# Minibinder variants against an FHA domain-containing protein

The target is an FHA domain-containing protein from Pseudomonadota.

Target sequence: MTLKRITLQLARNPGITEGDARIGYFIVAPLTGDGHLDVDTWREHKKECRVTRFHPDPDEHATGLLTHRGNQWKFHYDDEDEGDDEAGYRLGDHVFKEGEYITVASHGETPLTYRITDISDV

Starting binder sequence: RSRAEREIRRLLRDVHAFLERHADPDDGMAYAMRGNIASLLREEPLDKEDVGGELQHIRAYMEEDPGMKAAFERSLERAERLLQ

In silico complex, binder last:
Amino acid sequence: MTLKRITLQLARNPGITEGDARIGYFIVAPLTGDGHLDVDTWREHKKECRVTRFHPDPDEHATGLLTHRGNQWKFHYDDEDEGDDEAGYRLGDHVFKEGEYITVASHGETPLTYRITDISDV
Amino acid sequence: RSRAEREIRRLLRDVHAFLERHADPDDGMAYAMRGNIASLLREEPLDKEDVGGELQHIRAYMEEDPGMKAAFERSLERAERLLQ
Repeated sequence: MTLKRITLQLARNPGITEGDARIGYFIVAPLTGDGHLDVDTWREHKKECRVTRFHPDPDEHATGLLTHRGNQWKFHYDDEDEGDDEAGYRLGDHVFKEGEYITVASHGETPLTYRITDISDV
Repeated sequence: RSRAEREIRRLLRDVHAFLERHADPDDGMAYAMRGNIASLLREEPLDKEDVGGELQHIRAYMEEDPGMKAAFERSLERAERLLQ
């Protein structure tokens, strides 16, 4: 079993006509053989499953943990309260492979679409 | 199933079909919306919080697509009220 480093970059969205490769996330997570997030392996490696949000504005950078509760995957950031968590929308149903698209929602904001641009072994 | 849930499911199916038929194949947001809708429709009953999030997603996309707006603006407004 190998953890994967998954790169998400902001895709085209309303008001963001060409996306922005400088905005996105690195996610460290285990994937099943068919490319889904592996909840059982995540449970065994929680502290290693980290998320980094990157942005041209350094004040927007954040790092934290990939978390799972109920049927939801969330990004819970260090030194921030739960109001700053972001939700990986319906991530449990997605196949993680380069070229696929992921939706991420910040609390109270319209969800944004990101493209998976890289999946590498950690 | 409540009448409200049936109406929201109908909207979600119709939006999914519209995107599948009409969206540019290279439109990543439309592709993601189709996947999100399919995921929601597998649940019974619908997860109201997640439906709310996806209706926001649909509204944002619709406002930049005149054909979709013409097709769905009124039914989307009704679905948004039904979730309140």

None of these binders has been made or tested, so every structure and binding effect is computed rather than measured.

## 1. p.Gln56Met

The first mutation modeled is p.Gln56Met, and it appears to enhance binding. In binder helix 3, Gln56 only grazes target Glu109, Thr110 and Pro111, whereas methionine settles against Glu109 and Thr110. A flexible, nonpolar chain probably fits the carbon atoms of this loop better than an amide does. This variant becomes the working design.

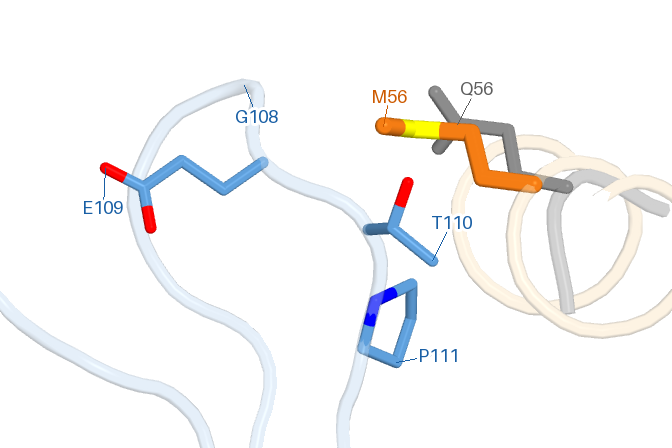
Binder p.Gln56Met near target Glu109, Thr110 and Pro111, with the old side chain gray, the new one orange and target residues blue. Throughout, dashed lines are the polar contacts of just the one model drawn; the text goes by what most predictions agree on, which may be fewer bonds.

## 2. p.Ser39Tyr + p.Ala60Tyr

Once p.Ser39Tyr + p.Ala60Tyr is made, the binder is predicted to grip far more loosely than the working design. Ser39, in binder helix 2, hydrogen-bonds to target Arg90 and Asp93, while Ala60, in helix 3, rests on target Pro14. The variant cannot be placed reliably. Tyrosine could crowd either site, but the effects cannot be separated, and both mutations are dropped.

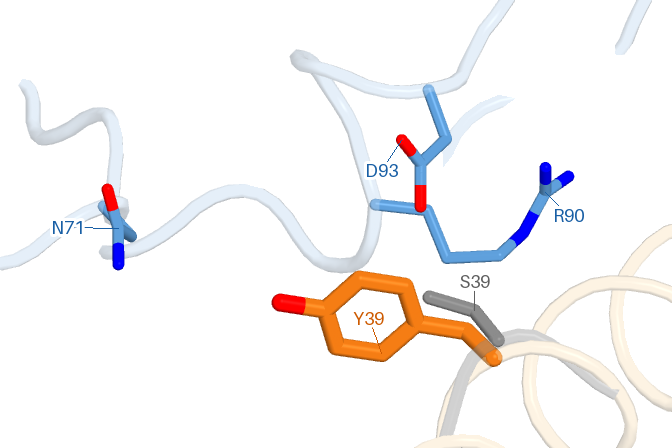
Binder p.Ser39Tyr with target Asn71, Arg90 and Asp93.

## 3. p.Leu40Lys

The thing to know about p.Leu40Lys is that it greatly weakens the predicted interaction. Leu40, in binder helix 2, lies against target Arg90. No dependable binding arrangement emerges for lysine, which plausibly replaces useful packing with repulsion between positive charges. Leucine stays.

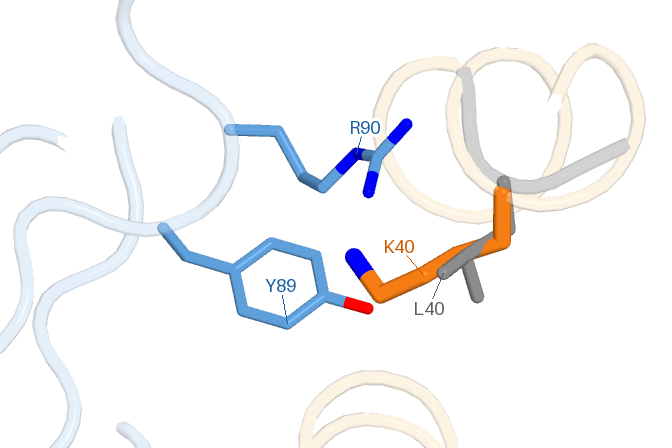
Binder p.Leu40Lys, laid onto the earlier design's pose, with target Tyr89 and Arg90.

## 4. p.Met29Gln + p.Ala60Phe

Modeled here is p.Met29Gln + p.Ala60Phe, which appears to impair binding severely. Binder Met29, in helix 2, and Ala60 both touch target Pro14, and the new contacts are uncertain. Glutamine may be too polar for the proline ring, or phenylalanine too large for the space. Neither is kept.

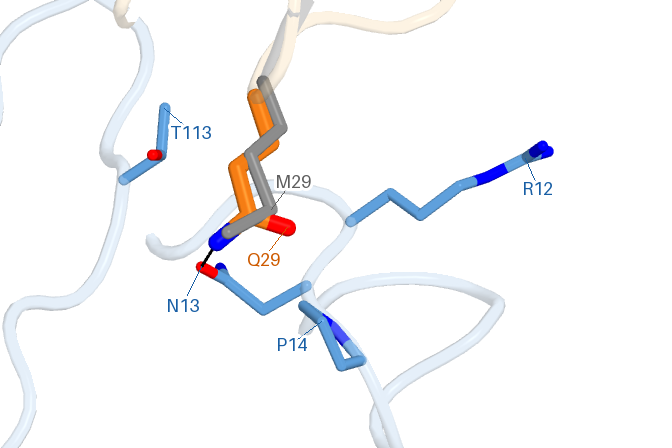
Binder p.Met29Gln with target Arg12, Asn13, Pro14 and Thr113.

## 5. p.Asp50Leu + p.Glu64Val

With p.Asp50Leu + p.Glu64Val in place, the binder is expected to hold the target much more loosely. In binder helix 3, Asp50 forms a salt bridge with target Arg90 and a backbone hydrogen bond with Tyr89. Binder Glu64 touches target Pro14 and hydrogen-bonds to the Gly15 backbone. The variant's placement is unresolved, but nonpolar side chains can supply neither salt bridges nor hydrogen bonds. Either mutation could be responsible, and both acids stay.

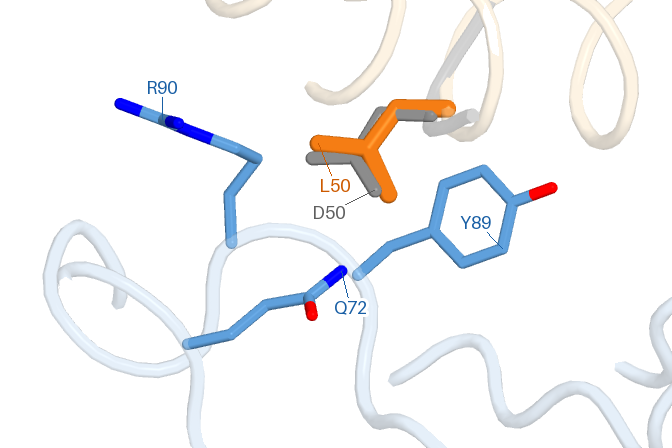
Binder p.Asp50Leu with target Gln72, Tyr89 and Arg90.

## 6. p.Ala60Glu

The point about p.Ala60Glu is that it sharply weakens the computed interaction. Alanine's methyl group sits against target Pro14, while the glutamate variant has no trustworthy placement. This mutation isolates position 60 and, consistent with the tyrosine and phenylalanine designs, suggests there is little room here. Alanine is retained.

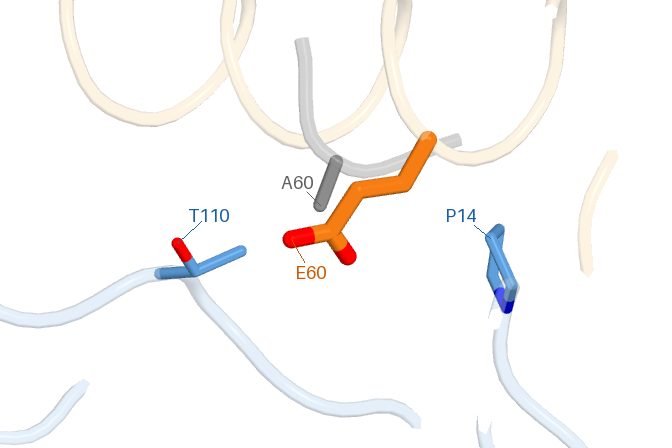
Binder p.Ala60Glu with target Pro14 and Thr110.

## 7. p.Glu43Gln

This design models p.Glu43Gln, and it appears to impair binding greatly. Glu43, in a binder loop, forms a salt bridge with target Arg90. Glutamine is similar in size but neutral, so the lost charge is the likely cause, although the new geometry is uncertain. The working design is unchanged.

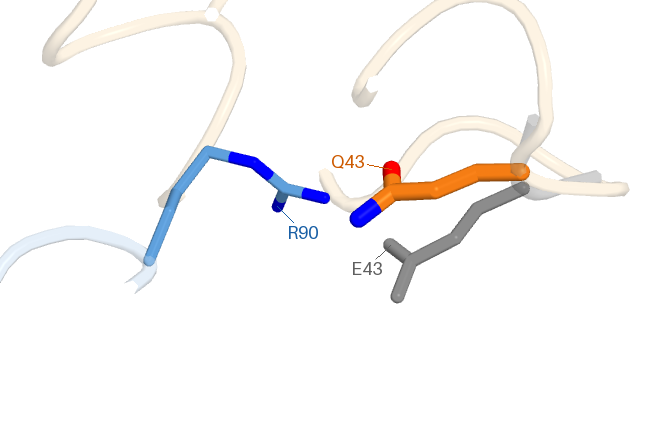
Binder p.Glu43Gln with target Arg90.

## 8. p.Asn36Trp + p.Glu64Met

Once p.Asn36Trp + p.Glu64Met is made, the predicted grip is far looser. Asn36, in binder helix 2, touches target Tyr89 and hydrogen-bonds to Thr103, while binder Glu64 bonds to the target's Gly15 backbone. No reliable complex emerges. Tryptophan may not fit, and methionine is a poor hydrogen-bond partner, but neither can be blamed alone. Both are discarded.

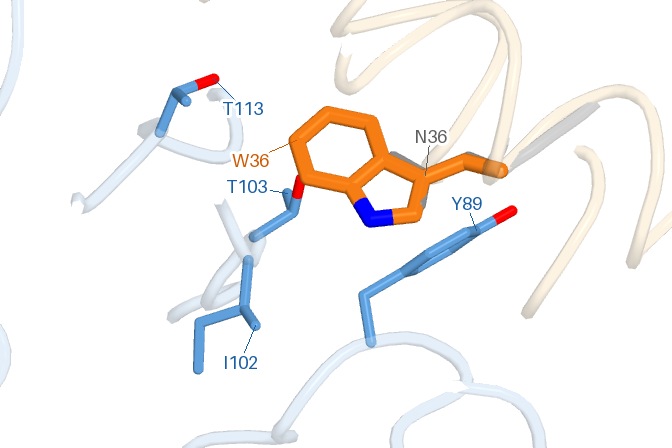
Binder p.Asn36Trp, laid onto the earlier design's pose, with target Tyr89, Ile102, Thr103 and Thr113.

## 9. p.Met29Tyr

The thing to know about p.Met29Tyr is that it strengthens the predicted interaction. Methionine contacts target Pro14, and tyrosine keeps that contact while reaching Asn13 and Thr113. Aromatic rings pair well with proline, and the broader surface probably explains the gain. Tyr29 joins Met56 in the working design.

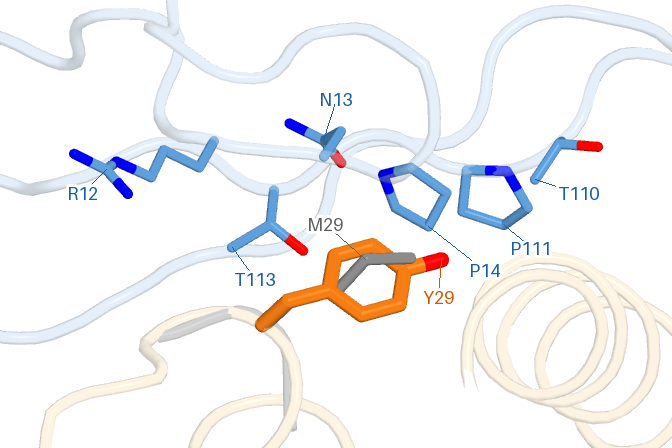
Binder p.Met29Tyr with target Asn13, Pro14 and Thr113.

## 10. p.Gly53Glu

What is modeled in this case is p.Gly53Glu, and it appears to impair binding. Gly53, in binder helix 3, hardly reaches target Pro111. Glutamate lies against target Tyr89, binder Glu54 gains packing there too, and binder Met56 meets Pro111. These added contacts do not explain the loss, though another acid near binder Asp50 and Glu54 may be unfavorable. The mutation is dropped.

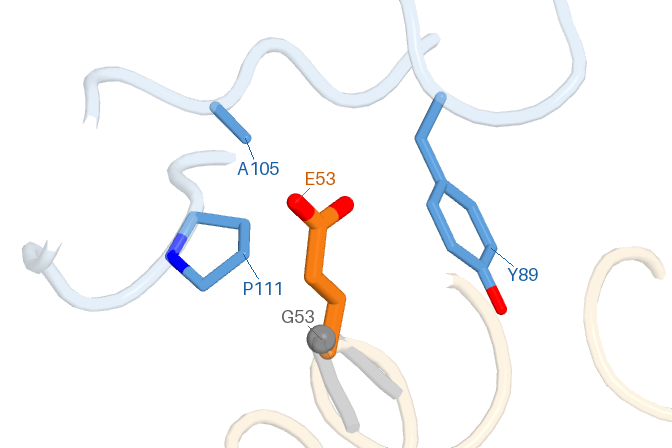
Binder p.Gly53Glu with target Tyr89, Ala105 and Pro111.

## 11. p.Gly53Trp

After p.Gly53Trp, the binder is predicted to grip about as tightly as the working design. Tryptophan covers target Ala87, Tyr89, Ala105 and Pro111. Binder Asn36 gains contact with target Arg90, and binder Glu54 touches and hydrogen-bonds to Tyr89. However, binder Tyr29 loses target Thr113, and binder His57 loses both its Pro111 contact and its Thr113 hydrogen bond. The large ring seems to cost its neighbors as much as it adds, and it is not kept.

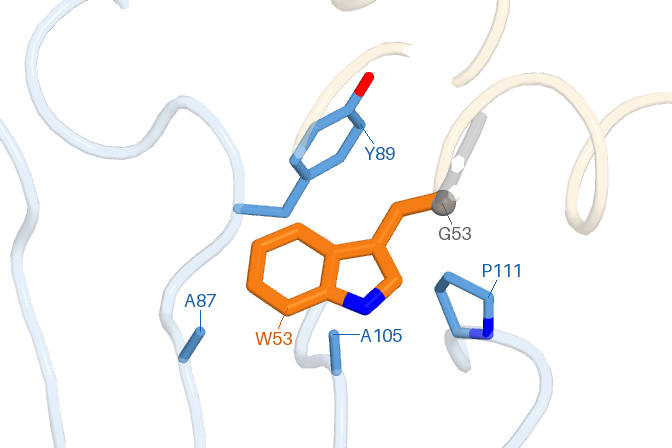
Binder p.Gly53Trp with target Ala87, Tyr89, Ala105 and Pro111.

## 12. p.Glu43Asp + p.Gly53Leu

What matters about p.Glu43Asp + p.Gly53Leu is that it greatly strengthens the computed interaction. Binder Asp43 preserves the salt bridge to target Arg90 with a shorter chain, while Leu53 nestles against target Tyr89, Ala105 and Pro111. Elsewhere, binder His57 gains contact with target Thr103, and binder Ser39 loses its packing against Arg90. Leucine plausibly fills space that glycine leaves empty, but neither mutation is tried alone, so the credit belongs to the pair. Both are carried forward.

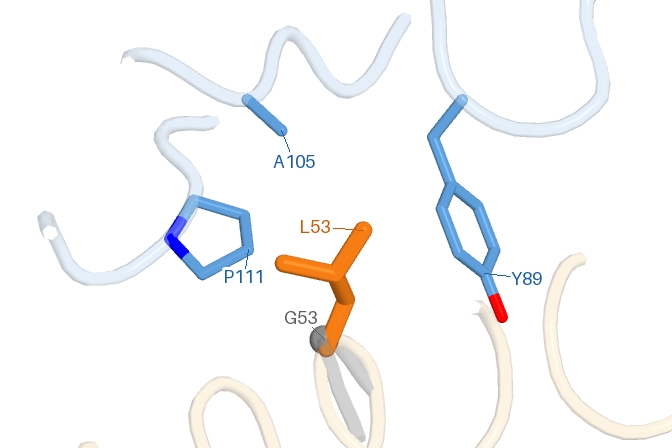
Binder p.Gly53Leu with target Tyr89, Ala105 and Pro111.

## 13. p.Tyr29Gln

Modeled here is p.Tyr29Gln, which appears to impair binding severely. Glutamine still touches target Asn13 and Pro14 but misses Thr113, and binder His57 loses contact with target Thr103. A polar amide is probably a poor substitute for a broad ring against proline. Tyr29 stays.

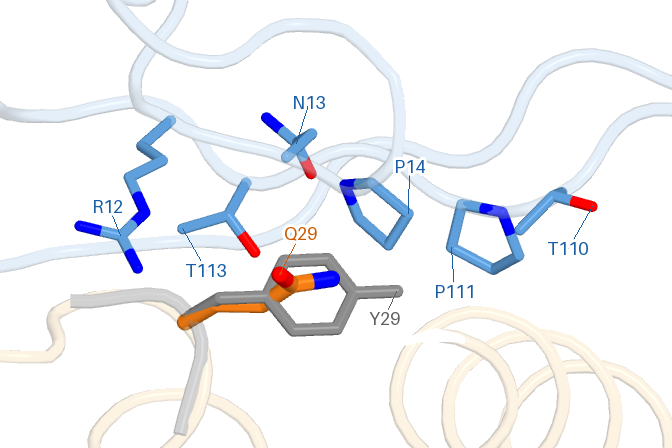
Binder p.Tyr29Gln with target Asn13, Pro14 and Thr113.

## 14. p.Tyr31Phe

Once p.Tyr31Phe is made, the binder is expected to grip far more loosely. Tyr31, in binder helix 2, hydrogen-bonds to target Glu100 and lies against Glu100 and Tyr101. Phenylalanine lacks only the hydroxyl, yet it merely brushes these residues, suggesting that the hydrogen bond also holds the ring in place. Tyrosine is retained.

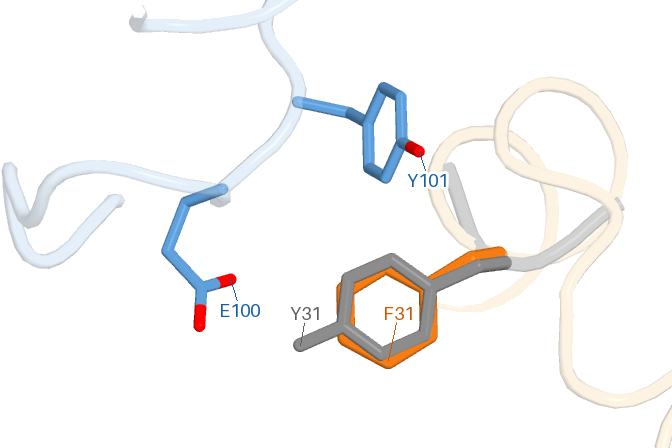
Binder p.Tyr31Phe with target Glu100 and Tyr101.

## 15. p.His57Met

The point about p.His57Met is that it strengthens the predicted interaction. His57, in binder helix 3, touches target Thr103 and Pro111 and hydrogen-bonds to Thr113. Methionine gives up that bond, keeps the packing and also reaches target Tyr89. Nonpolar fit seems to be worth more here than the hydrogen bond. Met57 enters the working design.

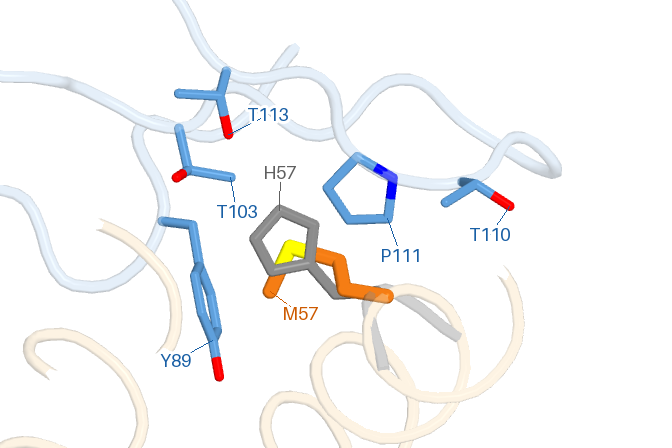
Binder p.His57Met with target Tyr89, Thr103, Pro111 and Thr113.

## 16. p.Leu53Arg

This design models p.Leu53Arg, and it appears to leave binding about the same. Like leucine, arginine contacts target Tyr89, Ala105 and Pro111, presumably through the hydrocarbon part of its chain. With no clear gain, the working design keeps leucine.

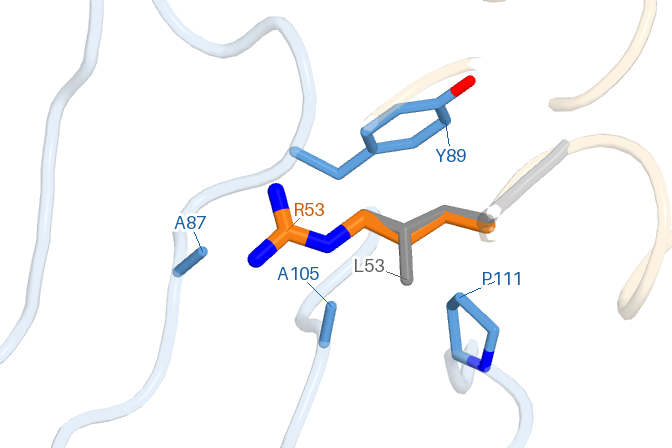
Binder p.Leu53Arg with target Ala87, Tyr89, Ala105 and Pro111.

## The resulting binder

Design 15 ranks best overall and is predicted to bind far better than the starting binder. It carries p.Met29Tyr + p.Glu43Asp + p.Gly53Leu + p.Gln56Met + p.His57Met.

Final sequence: RSRAEREIRRLLRDVHAFLERHADPDDGYAYAMRGNIASLLRDEPLDKEDVGLELMMIRAYMEEDPGMKAAFERSLERAERLLQ

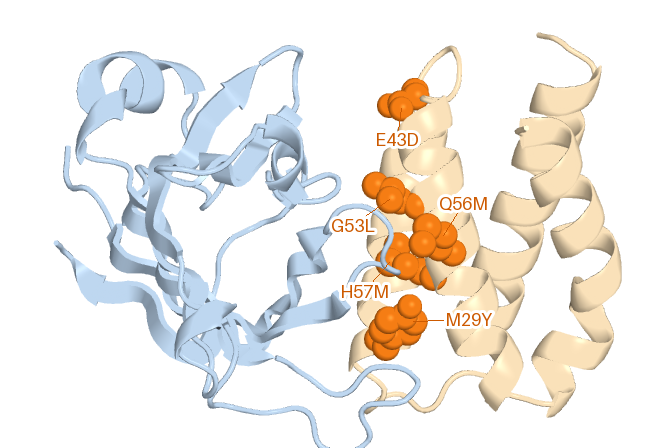
The whole final complex, with the target pale blue, the binder pale orange and side chains that differ from the start as orange spheres.

## What this target wants from a binder

Around target Arg90, the predictions favor an acid at binder position 43 and leucine at 40, and they disfavor neutralizing the first or putting lysine at the second. The best design also retains the polar contacts of binder Asn36, Ser39, Asp50 and Glu64, which are changed only in double mutants. Binder Arg42, never varied, pairs with target Asp93.

Across target Tyr89, Ala105 and the Glu109 to Pro111 loop, the predictions favor nonpolar packing, with methionine at binder positions 56 and 57 and leucine at 53, introduced alongside Asp43. Arginine serves about as well at 53, whereas tryptophan offers no gain over glycine and glutamate does worse.

Beside target Pro14, they favor tyrosine at binder position 29 and a small alanine at 60, while target Glu100 calls for the hydroxyl of binder Tyr31. On these predictions, glutamine at 29, larger side chains at 60 and phenylalanine at 31 are best avoided.